Biochemist: The starting design is an antibody Fv against a DUF1353 domain-containing protein from Entomomonas.

Target: MPFLNDLILKVIPNGTWQLAEPLTYDHPKYGLINVPSGFTTDLASIPRIAWRIVNPSTPGTRRPAVIHDYIYNHLTHRFGRKQADKIFYDALRECGTNYLLANSMYFAVRIGGKGSWQD

Starting design: VH: QVQLQESGPGLVKPSETLSLTCTVSGYPISKRDYLGWIRQPPGKGLEWIGSITGRGNPLYNPSLKTRVTISVDTSKNQFSLKLSSVTAADTAVYYCARRVYEESEDESEPDKFKEIWGQGTMVTVSS VL: QSALTQPPSASGSPGQSVTISCTGTSSNIGYLNAVSWYQQHPGKAPKLMIYEVSYRPSGVPDRFSGSKSGNTASLTVSGLQAEDEADYYCSSDDINDYLVFGGGTKLTVL

Folding the sequences together gives this model.
């Protein structure tokens, strides 16, 4: 199982989410990626146009989105953006997102994610 | 061709502030750069002092955190180290280093990892 | 006290293989695949030989290889040559985004 735990979130003021417990992802190429408790995210890594394709309630997309958002904000010195987006794709596939949808989400972050990359 | 060069006084008195500058040549410091300071006491191993992103976000070794300041000046293409309240234990060769993942314009090519170190500068803390 | 443990010395004859270990914890070596190895000749800056556990920068001979199992990373130098005699350091990022180093290994070519 590539994710070692479930995502546990608390809603905080201003409509963002905070991890109540750490989230750990075991990537076969890059190793363990740990998102600490207290990390805040709005889960908005996916461009709004892609929301017409991807339902926010789609099973298995939230943990990959949290990992992706964490890398974009805190691990830009350890990964390139292509690597971060590929990790997102890999996590989506491992969480049951089908090939076409996972590729669509990957393509969306390749095109739309550059401005969010914490450079 | 990118090069890094440390500069600053080679002798610092105890209790004073050690101040070093790393000048980057051949390439402008970008926001994606990860810029670090590492030291090596004579005959001993390497110790990470801290790092700073090209955007100015620092991270420090917790054992030194109360005494360390790292800053970046993109207009001069330089980043710096200040270590306050030095003692003889701070005598070392000080290195600056640059790490970056360069995104290829060609989507079919992987990002390229680059890491470059300066030659190092000896700093002695002595009366 | 170094965060990562390396043997203080290693040796081999020309043409042989030597493996240098680097042992840490689940919070560093066992965390990300962010292990680097550095070669340092006397009076010189460290030179990056391996990054991300097993990748070689351009210009590093393929007789230098890296691997990791659990909390232990390894550098293997095959086909030893006289110029390989140097100090070797491992490094890893840790879970707090700090950079930690091993204590160094002096490699002697007999």
């Amino acid at each position: 199982m590539p994710f070692l735990n479930d995502l546990i979130l608390k809603v905080i003021p201003n409509g963002t989410w905070q991890l109540a417990e750490p989230l750990t992802y075991d990537h076969p190429k890059y190793g363990l990626i740990n998102v600490p408790s207290g990390f805040t995210t709005d889960l908005a890594s996916i461009p709004r146009i892609a929301w017409r394709i991807v339902n926010p309630s789609t099973p298995g997309t939230r943990r990959p989105a949290v990992i992706h958002d964490y890398i974009y904000n805190h691990l830009t010195h350890r990964f390139g953006r292509k690597q971060a987006d590929k990790i997102f794709y890999d996590a989506l596939r491992e969480c049951g997102t089908n090939y076409l949808l996972a590729n669509s989400m990957y393509f969306a972050v390749r095109i739309g994610g550059k401005g969010s990359w914490q450079d | 061709q990118v090069q890094l060069q440390e500069s600053g006084p080679g002798l610092v008195k105890p209790s004073e502030t050690l101040s070093l500058t790393c000048t980057v040549s051949g390439y402008p410091i970008s926001k994606r750069d990860y810029l670090g300071w590492i030291r090596q006491p004579p005959g001993k191993g390497l110790e990470w002092i801290g790092s700073i992103t090209g955007r100015g976000n620092p991270l420090y070794n917790p054992s030194l955190k109360t005494r360390v300041t790292i800053s970046v000046d993109t207009s001069k293409n330089q980043f710096s180290l200040k270590l306050s309240s030095v003692t003889a234990a701070d005598t070392a060769v000080y290195y600056c280093a640059r790490r970056v993942y360069e995104e290829s314009e060609d989507e079919s090519e992987p990002d390229k990892f680059k890491e470059i170190w300066g030659q190092g500068t000896m700093v002695t803390v002595s009366s | 006290q170094s965060a990562l443990t390396q043997p203080p010395s290693a040796s081999g004859s020309p043409g042989q293989s030597v493996t240098i270990s680097c042992t840490g914890t689940s919070s560093n070596i066992g965390y990300l695949n962010a292990v680097s190895w550095y070669q340092q000749h006397p009076g010189k800056a460290p030179k990056l030989m391996i990054y991300e556990v097993s990748y070689r920068p351009s210009g590093v001979p393929d007789r230098f290889s890296g691997s990791k199992s659990g909390n232990t990373a390894s550098l293997t130098v095959s086909g030893l040559q006289a110029e390989d005699e140097a100090d070797y350091y491992c490094s890893s990022d840790d879970i707090n985004d700090y950079l930690v180093f091993g204590g160094g290994t002096k490699l002697t070519v007999l």

How does it sit?

Structural biologist: The acidic heavy CDR3 loop lies against the target's Arg81, Lys82 and Arg110, with heavy Tyr101 covering target His77 through Gly80. Light CDR1 runs along target Lys29 through Asn34, and heavy CDR1 reaches target Asp119. All structures and outcomes here are computed, not measured. Numbering is sequential along each chain; I call antibody residues heavy or light, and the rest are the target's.

Biochemist: How would you classify the effect of lysine in place of heavy Ser30?

Structural biologist: Predicted binding is greatly increased. This CDR1 serine has no stable contact, whereas lysine rests against Gln118. Neighbouring heavy Lys31 gains hydrogen bonds to the backbones of Gln118 and Asp119. Securing the target's tail apparently outweighs some lost light-chain packing. This mutant becomes the parent.

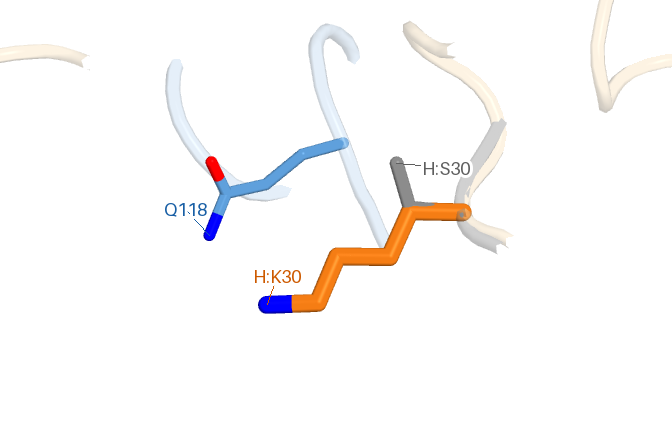
Lysine in place of heavy Ser30 beside Gln118, with the old side chain gray, the new orange and the target blue. Each close-up shows one of several predicted models, with close polar atoms joined by dashes; the text counts only contacts that most of the models share.

Biochemist: Would serine in place of heavy Asn57, with glutamate in place of light Asp97, disrupt binding?

Structural biologist: Yes, predicted binding weakens. In heavy CDR2, serine loses asparagine's hydrogen bond to the Asn73 backbone and its contact with His74. In light CDR3, glutamate trades a hydrogen bond to His77 for packing against Leu75. Either loss could be responsible.

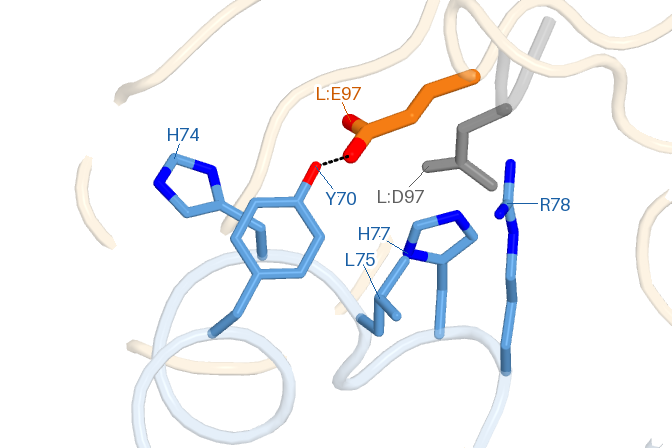
Glutamate in place of light Asp97, near Leu75 and His77.

Biochemist: Briefly, what should threonine in place of heavy Tyr34 and glutamine in place of heavy Glu103 do?

Structural biologist: They are expected to diminish binding sharply. Threonine still touches His77 and adds a hydrogen bond. Neutral glutamine hydrogen-bonds to Arg81 but cannot keep glutamate's salt bridges to Arg81 and Arg110. Lost charge is a plausible cause, though this pair cannot establish that.

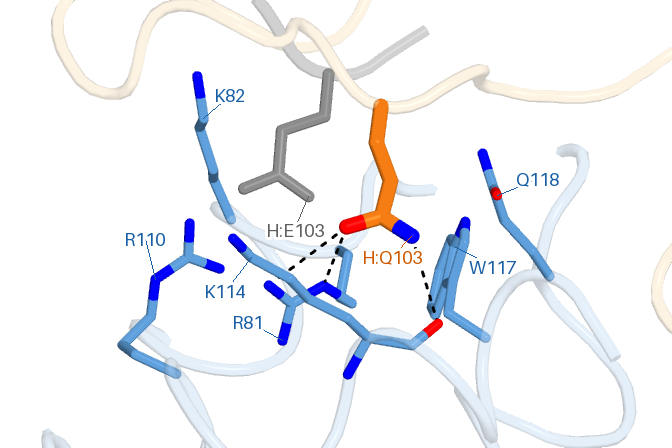
Glutamine in place of heavy Glu103, near Arg81, Arg110 and Trp117.

Biochemist: How would you classify asparagine in place of heavy Glu103, alone?

Structural biologist: Predicted binding is greatly decreased. Both salt bridges give way to a hydrogen bond with the Arg81 backbone, and heavy Lys31 loosens its hold on the tail. This basic patch seems to need charge, reach or both.

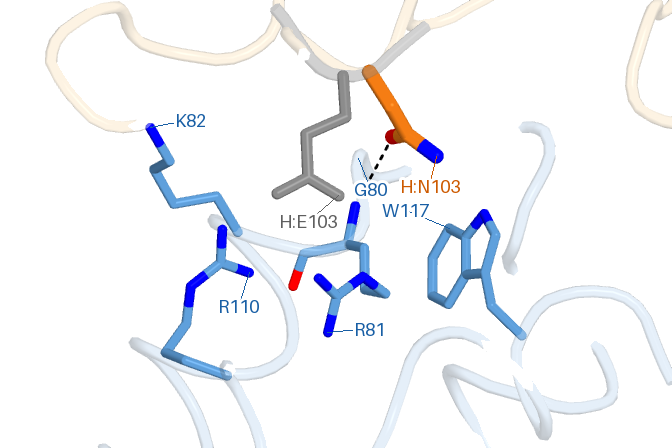
Asparagine in place of heavy Glu103, near Arg81, Lys82 and Arg110.

Biochemist: Would lysine in place of heavy Tyr34 disrupt binding?

Structural biologist: Yes, severely, in the prediction. Tyrosine lies against His77, and a flexible cation may substitute poorly for its ring near so many basic residues. The mutant's placement is too uncertain to describe new contacts.

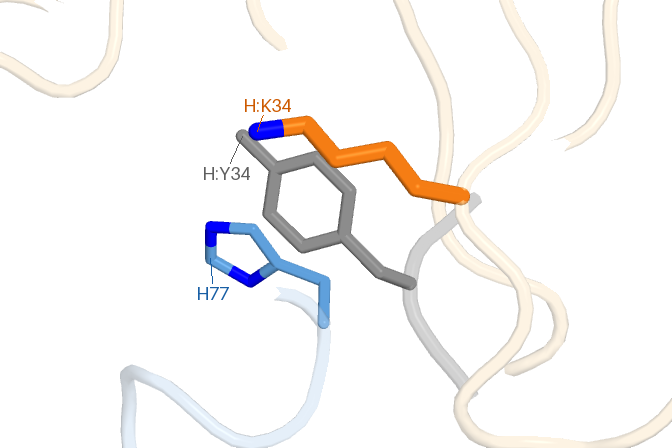
Lysine in place of heavy Tyr34, with His77.

Biochemist: What is expected from isoleucine in place of heavy Arg55 and threonine in place of light Leu32?

Structural biologist: Essentially no effect on predicted binding. Isoleucine gives up hydrogen bonds to Asn73 and the backbones of Tyr72 and Ser116, while threonine hydrogen-bonds to Arg78 where leucine only packs. These may offset each other. The parent stays.

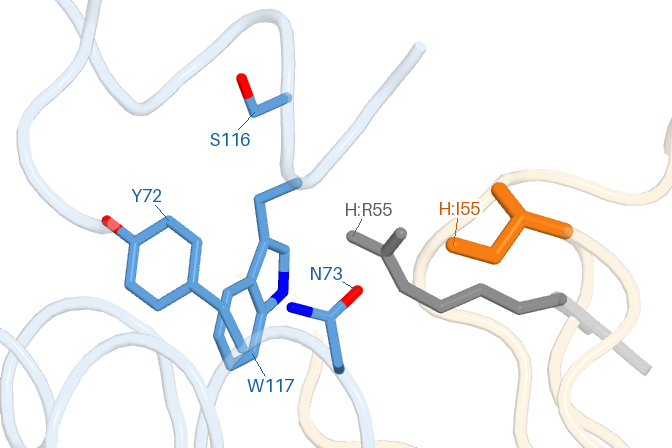
Isoleucine in place of heavy Arg55, near Tyr72, Asn73 and Ser116.

Biochemist: Is binding increased, decreased or unchanged with tyrosine in place of heavy Arg32?

Structural biologist: Decreased, as modelled. Tyrosine keeps the packing against Thr76, Trp117 and Gln118, but loses the backbone pairing with Trp117 and the hydrogen bond to Gln118. Perhaps the bulky ring shifts the loop.

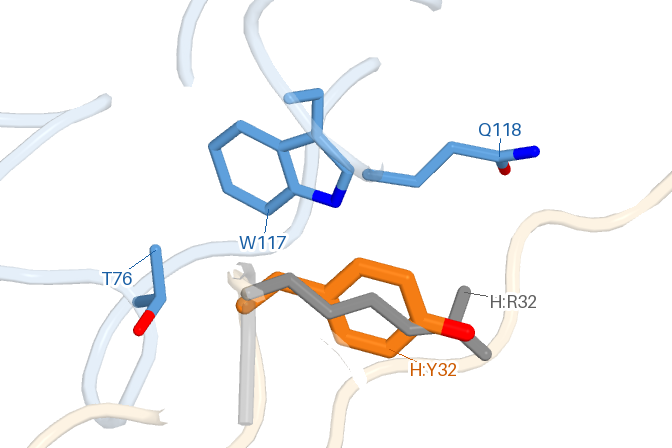
Tyrosine in place of heavy Arg32, near Thr76, Trp117 and Gln118.

Biochemist: Would asparagine in place of heavy Arg32, with proline in place of light Asp93, disrupt binding?

Structural biologist: No, they are predicted to enhance it. Asparagine also loses the Gln118 hydrogen bond, but preserves the packing and the Trp117 backbone pairing. Proline only grazes Arg78, much as aspartate does in the parent. The contacts don't explain the gain or assign it to either replacement. Both enter the parent.

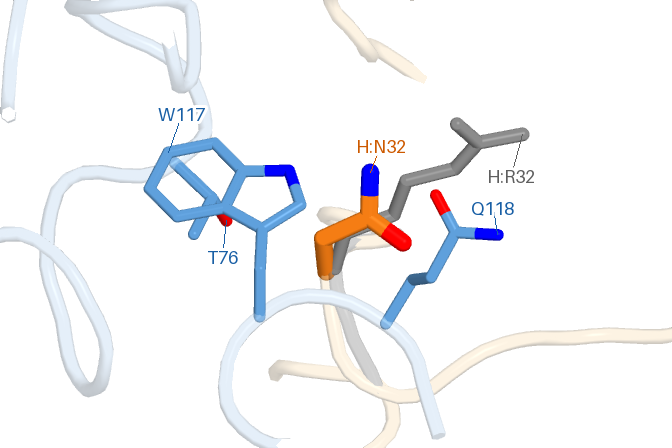
Asparagine in place of heavy Arg32, near Thr76, Trp117 and Gln118.

Biochemist: In short, what should glutamate in place of heavy Asp111 do?

Structural biologist: It is expected to diminish binding. Both acids hydrogen-bond to the backbones of Arg81 and Lys82, but now heavy Glu103 loses its Arg110 salt bridge and heavy Ser104 its backbone bond to Lys82. The extra methylene may displace the surrounding loop.

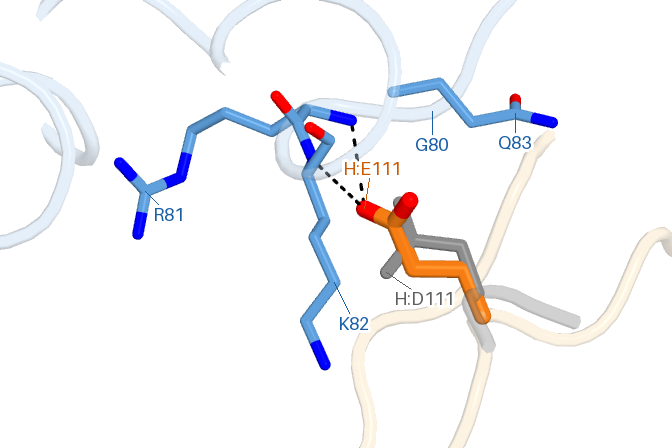
Glutamate in place of heavy Asp111, near Gly80, Arg81 and Lys82.

Biochemist: How would you classify arginine in place of light Tyr31?

Structural biologist: Predicted binding is increased. Arginine retains the packing and backbone pairing with target Leu32 and adds a salt bridge to Asp26, although shedding the ring could also matter. This becomes the parent.

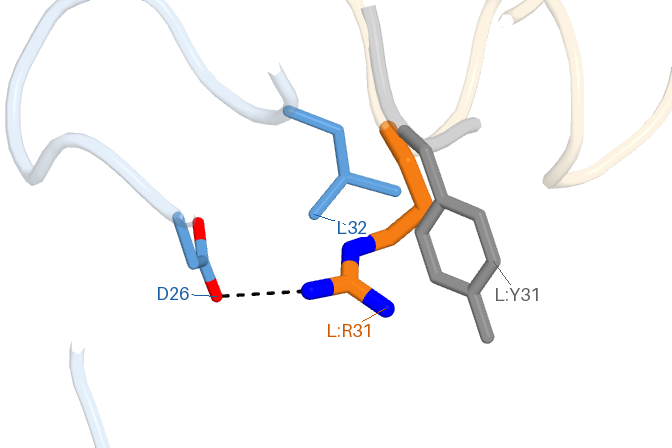
Arginine in place of light Tyr31, near target Asp26 and Leu32.

Biochemist: Would phenylalanine in place of light Ala34 disrupt binding?

Structural biologist: No, modelled binding looks undisturbed. Alanine scarcely reaches Arg78, while phenylalanine lies against Tyr30, Arg78 and Phe79. The added contact brings no clear benefit, so alanine stays.

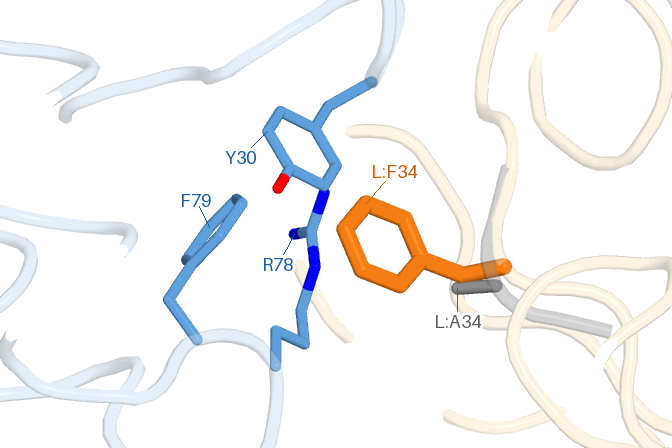
Phenylalanine in place of light Ala34, near Tyr30, Arg78 and Phe79.

Biochemist: What is expected from leucine in place of heavy Asn32 and arginine in place of heavy Tyr101?

Structural biologist: They are expected to diminish binding. With leucine, the backbone hydrogen bonds to Thr76 and Trp117 disappear. Arginine keeps only Phe79 from tyrosine's broad footprint and brings positive charge to a basic region. Either could hurt.

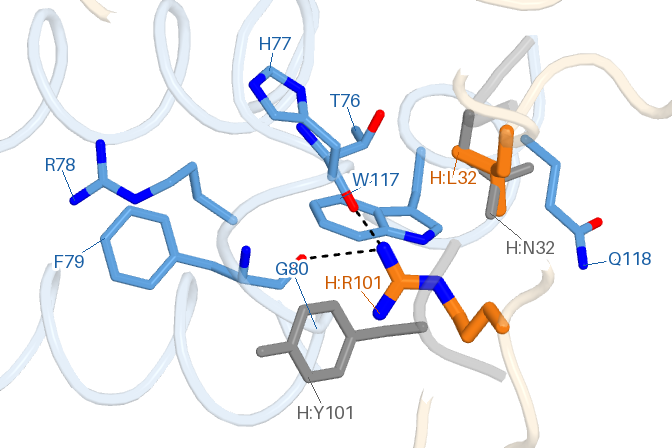
Leucine in place of heavy Asn32 and arginine in place of heavy Tyr101, with Thr76, Phe79 and Trp117.

Biochemist: How would you classify serine in place of heavy Asp106?

Structural biologist: Predicted binding is about unchanged. Both residues bond to Lys82 through their own backbone, which probably makes the side chain less important. The parent stays.

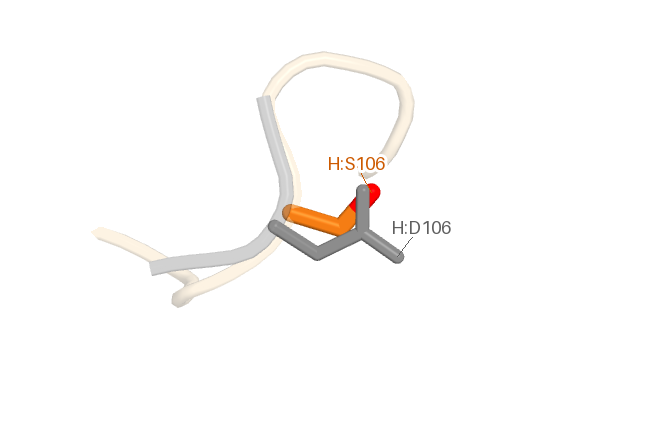
Serine in place of heavy Asp106.

Biochemist: Would lysine in place of light Tyr55 disrupt binding?

Structural biologist: No, predicted binding holds steady. This CDR2 tyrosine has no persistent contact in the parent, and lysine merely brushes Gln83. The position seems peripheral, and tyrosine stays.

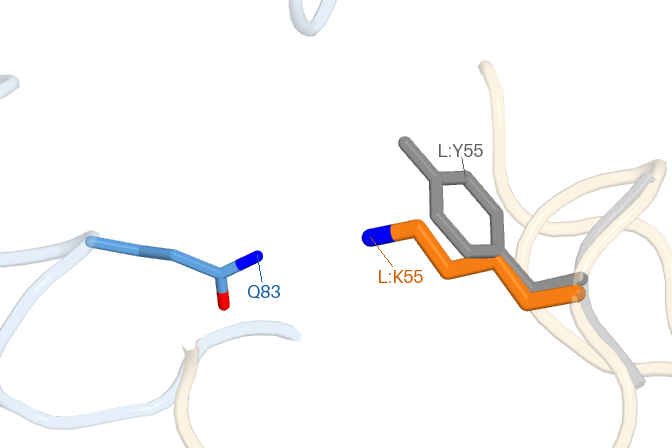
Lysine in place of light Tyr55, near Gln83.

Biochemist: Briefly, what should aspartate in place of heavy Glu103 and serine in place of light Ile95 do?

Structural biologist: They are expected to diminish binding. Aspartate keeps the Arg81 salt bridge but misses Arg110, suggesting that length matters alongside charge. However, serine also loses isoleucine's packing against target Leu32, so the cause remains open.

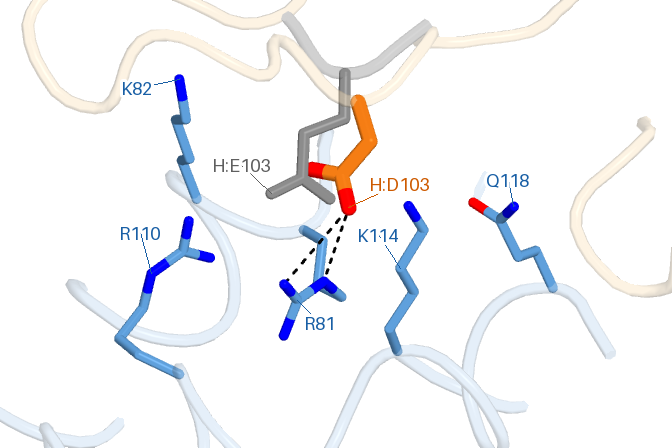
Aspartate in place of heavy Glu103, near Arg81, Lys82 and Arg110.

Biochemist: How would you classify asparagine in place of light Arg31?

Structural biologist: Predicted binding is about unchanged. The Asp26 salt bridge goes, while packing and backbone pairing with target Leu32 persist. That bridge therefore seems dispensable, and is unlikely to explain arginine's advantage over tyrosine by itself. Arginine stays.

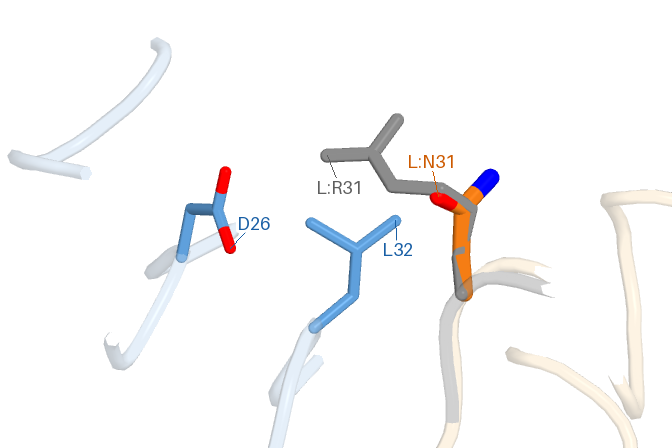
Asparagine in place of light Arg31, near target Asp26 and Leu32.

Biochemist: Which design ranks highest overall?

Structural biologist: The one carrying heavy Lys30, heavy Asn32, light Arg31 and light Pro93. Its predicted binding is far better than the starting design's, and its interface is confidently modelled, though heavy Lys30 itself no longer shows a steady contact.

Final design: VH: QVQLQESGPGLVKPSETLSLTCTVSGYPIKKNDYLGWIRQPPGKGLEWIGSITGRGNPLYNPSLKTRVTISVDTSKNQFSLKLSSVTAADTAVYYCARRVYEESEDESEPDKFKEIWGQGTMVTVSS VL: QSALTQPPSASGSPGQSVTISCTGTSSNIGRLNAVSWYQQHPGKAPKLMIYEVSYRPSGVPDRFSGSKSGNTASLTVSGLQAEDEADYYCSSPDINDYLVFGGGTKLTVL

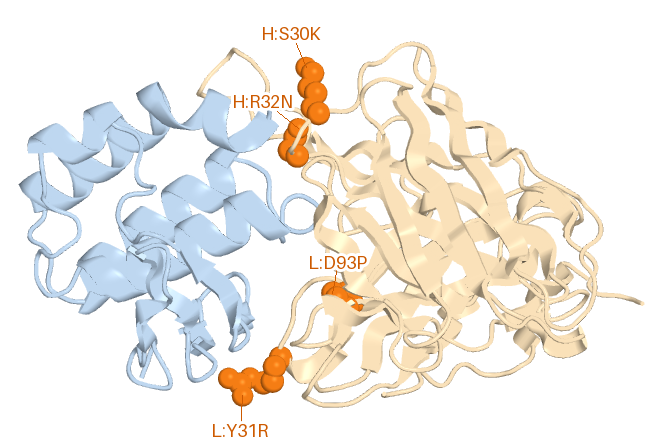
The final complex, with the target pale blue, the antibody pale orange and side chains differing from the start as orange spheres.

Biochemist: So what does this target want from a binder?

Structural biologist: The predictions favor acids of particular lengths against its basic patch: glutamate at heavy 103 to span Arg81 and Arg110, and aspartate at heavy 111 against the backbones of Arg81 and Lys82. Beside His77, they favor tyrosine at heavy 34 and probably heavy 101.

At the target's tail, they favor backbone pairing by heavy CDR1, with lysine at heavy 30 and asparagine at heavy 32, the latter's gain seen only alongside proline at light 93. At light 31, arginine or asparagine suits the pairing with target Leu32.

They argue against neutralizing or shortening heavy Glu103, lengthening heavy Asp111, putting lysine at heavy 34, or putting tyrosine, and possibly leucine, at heavy 32.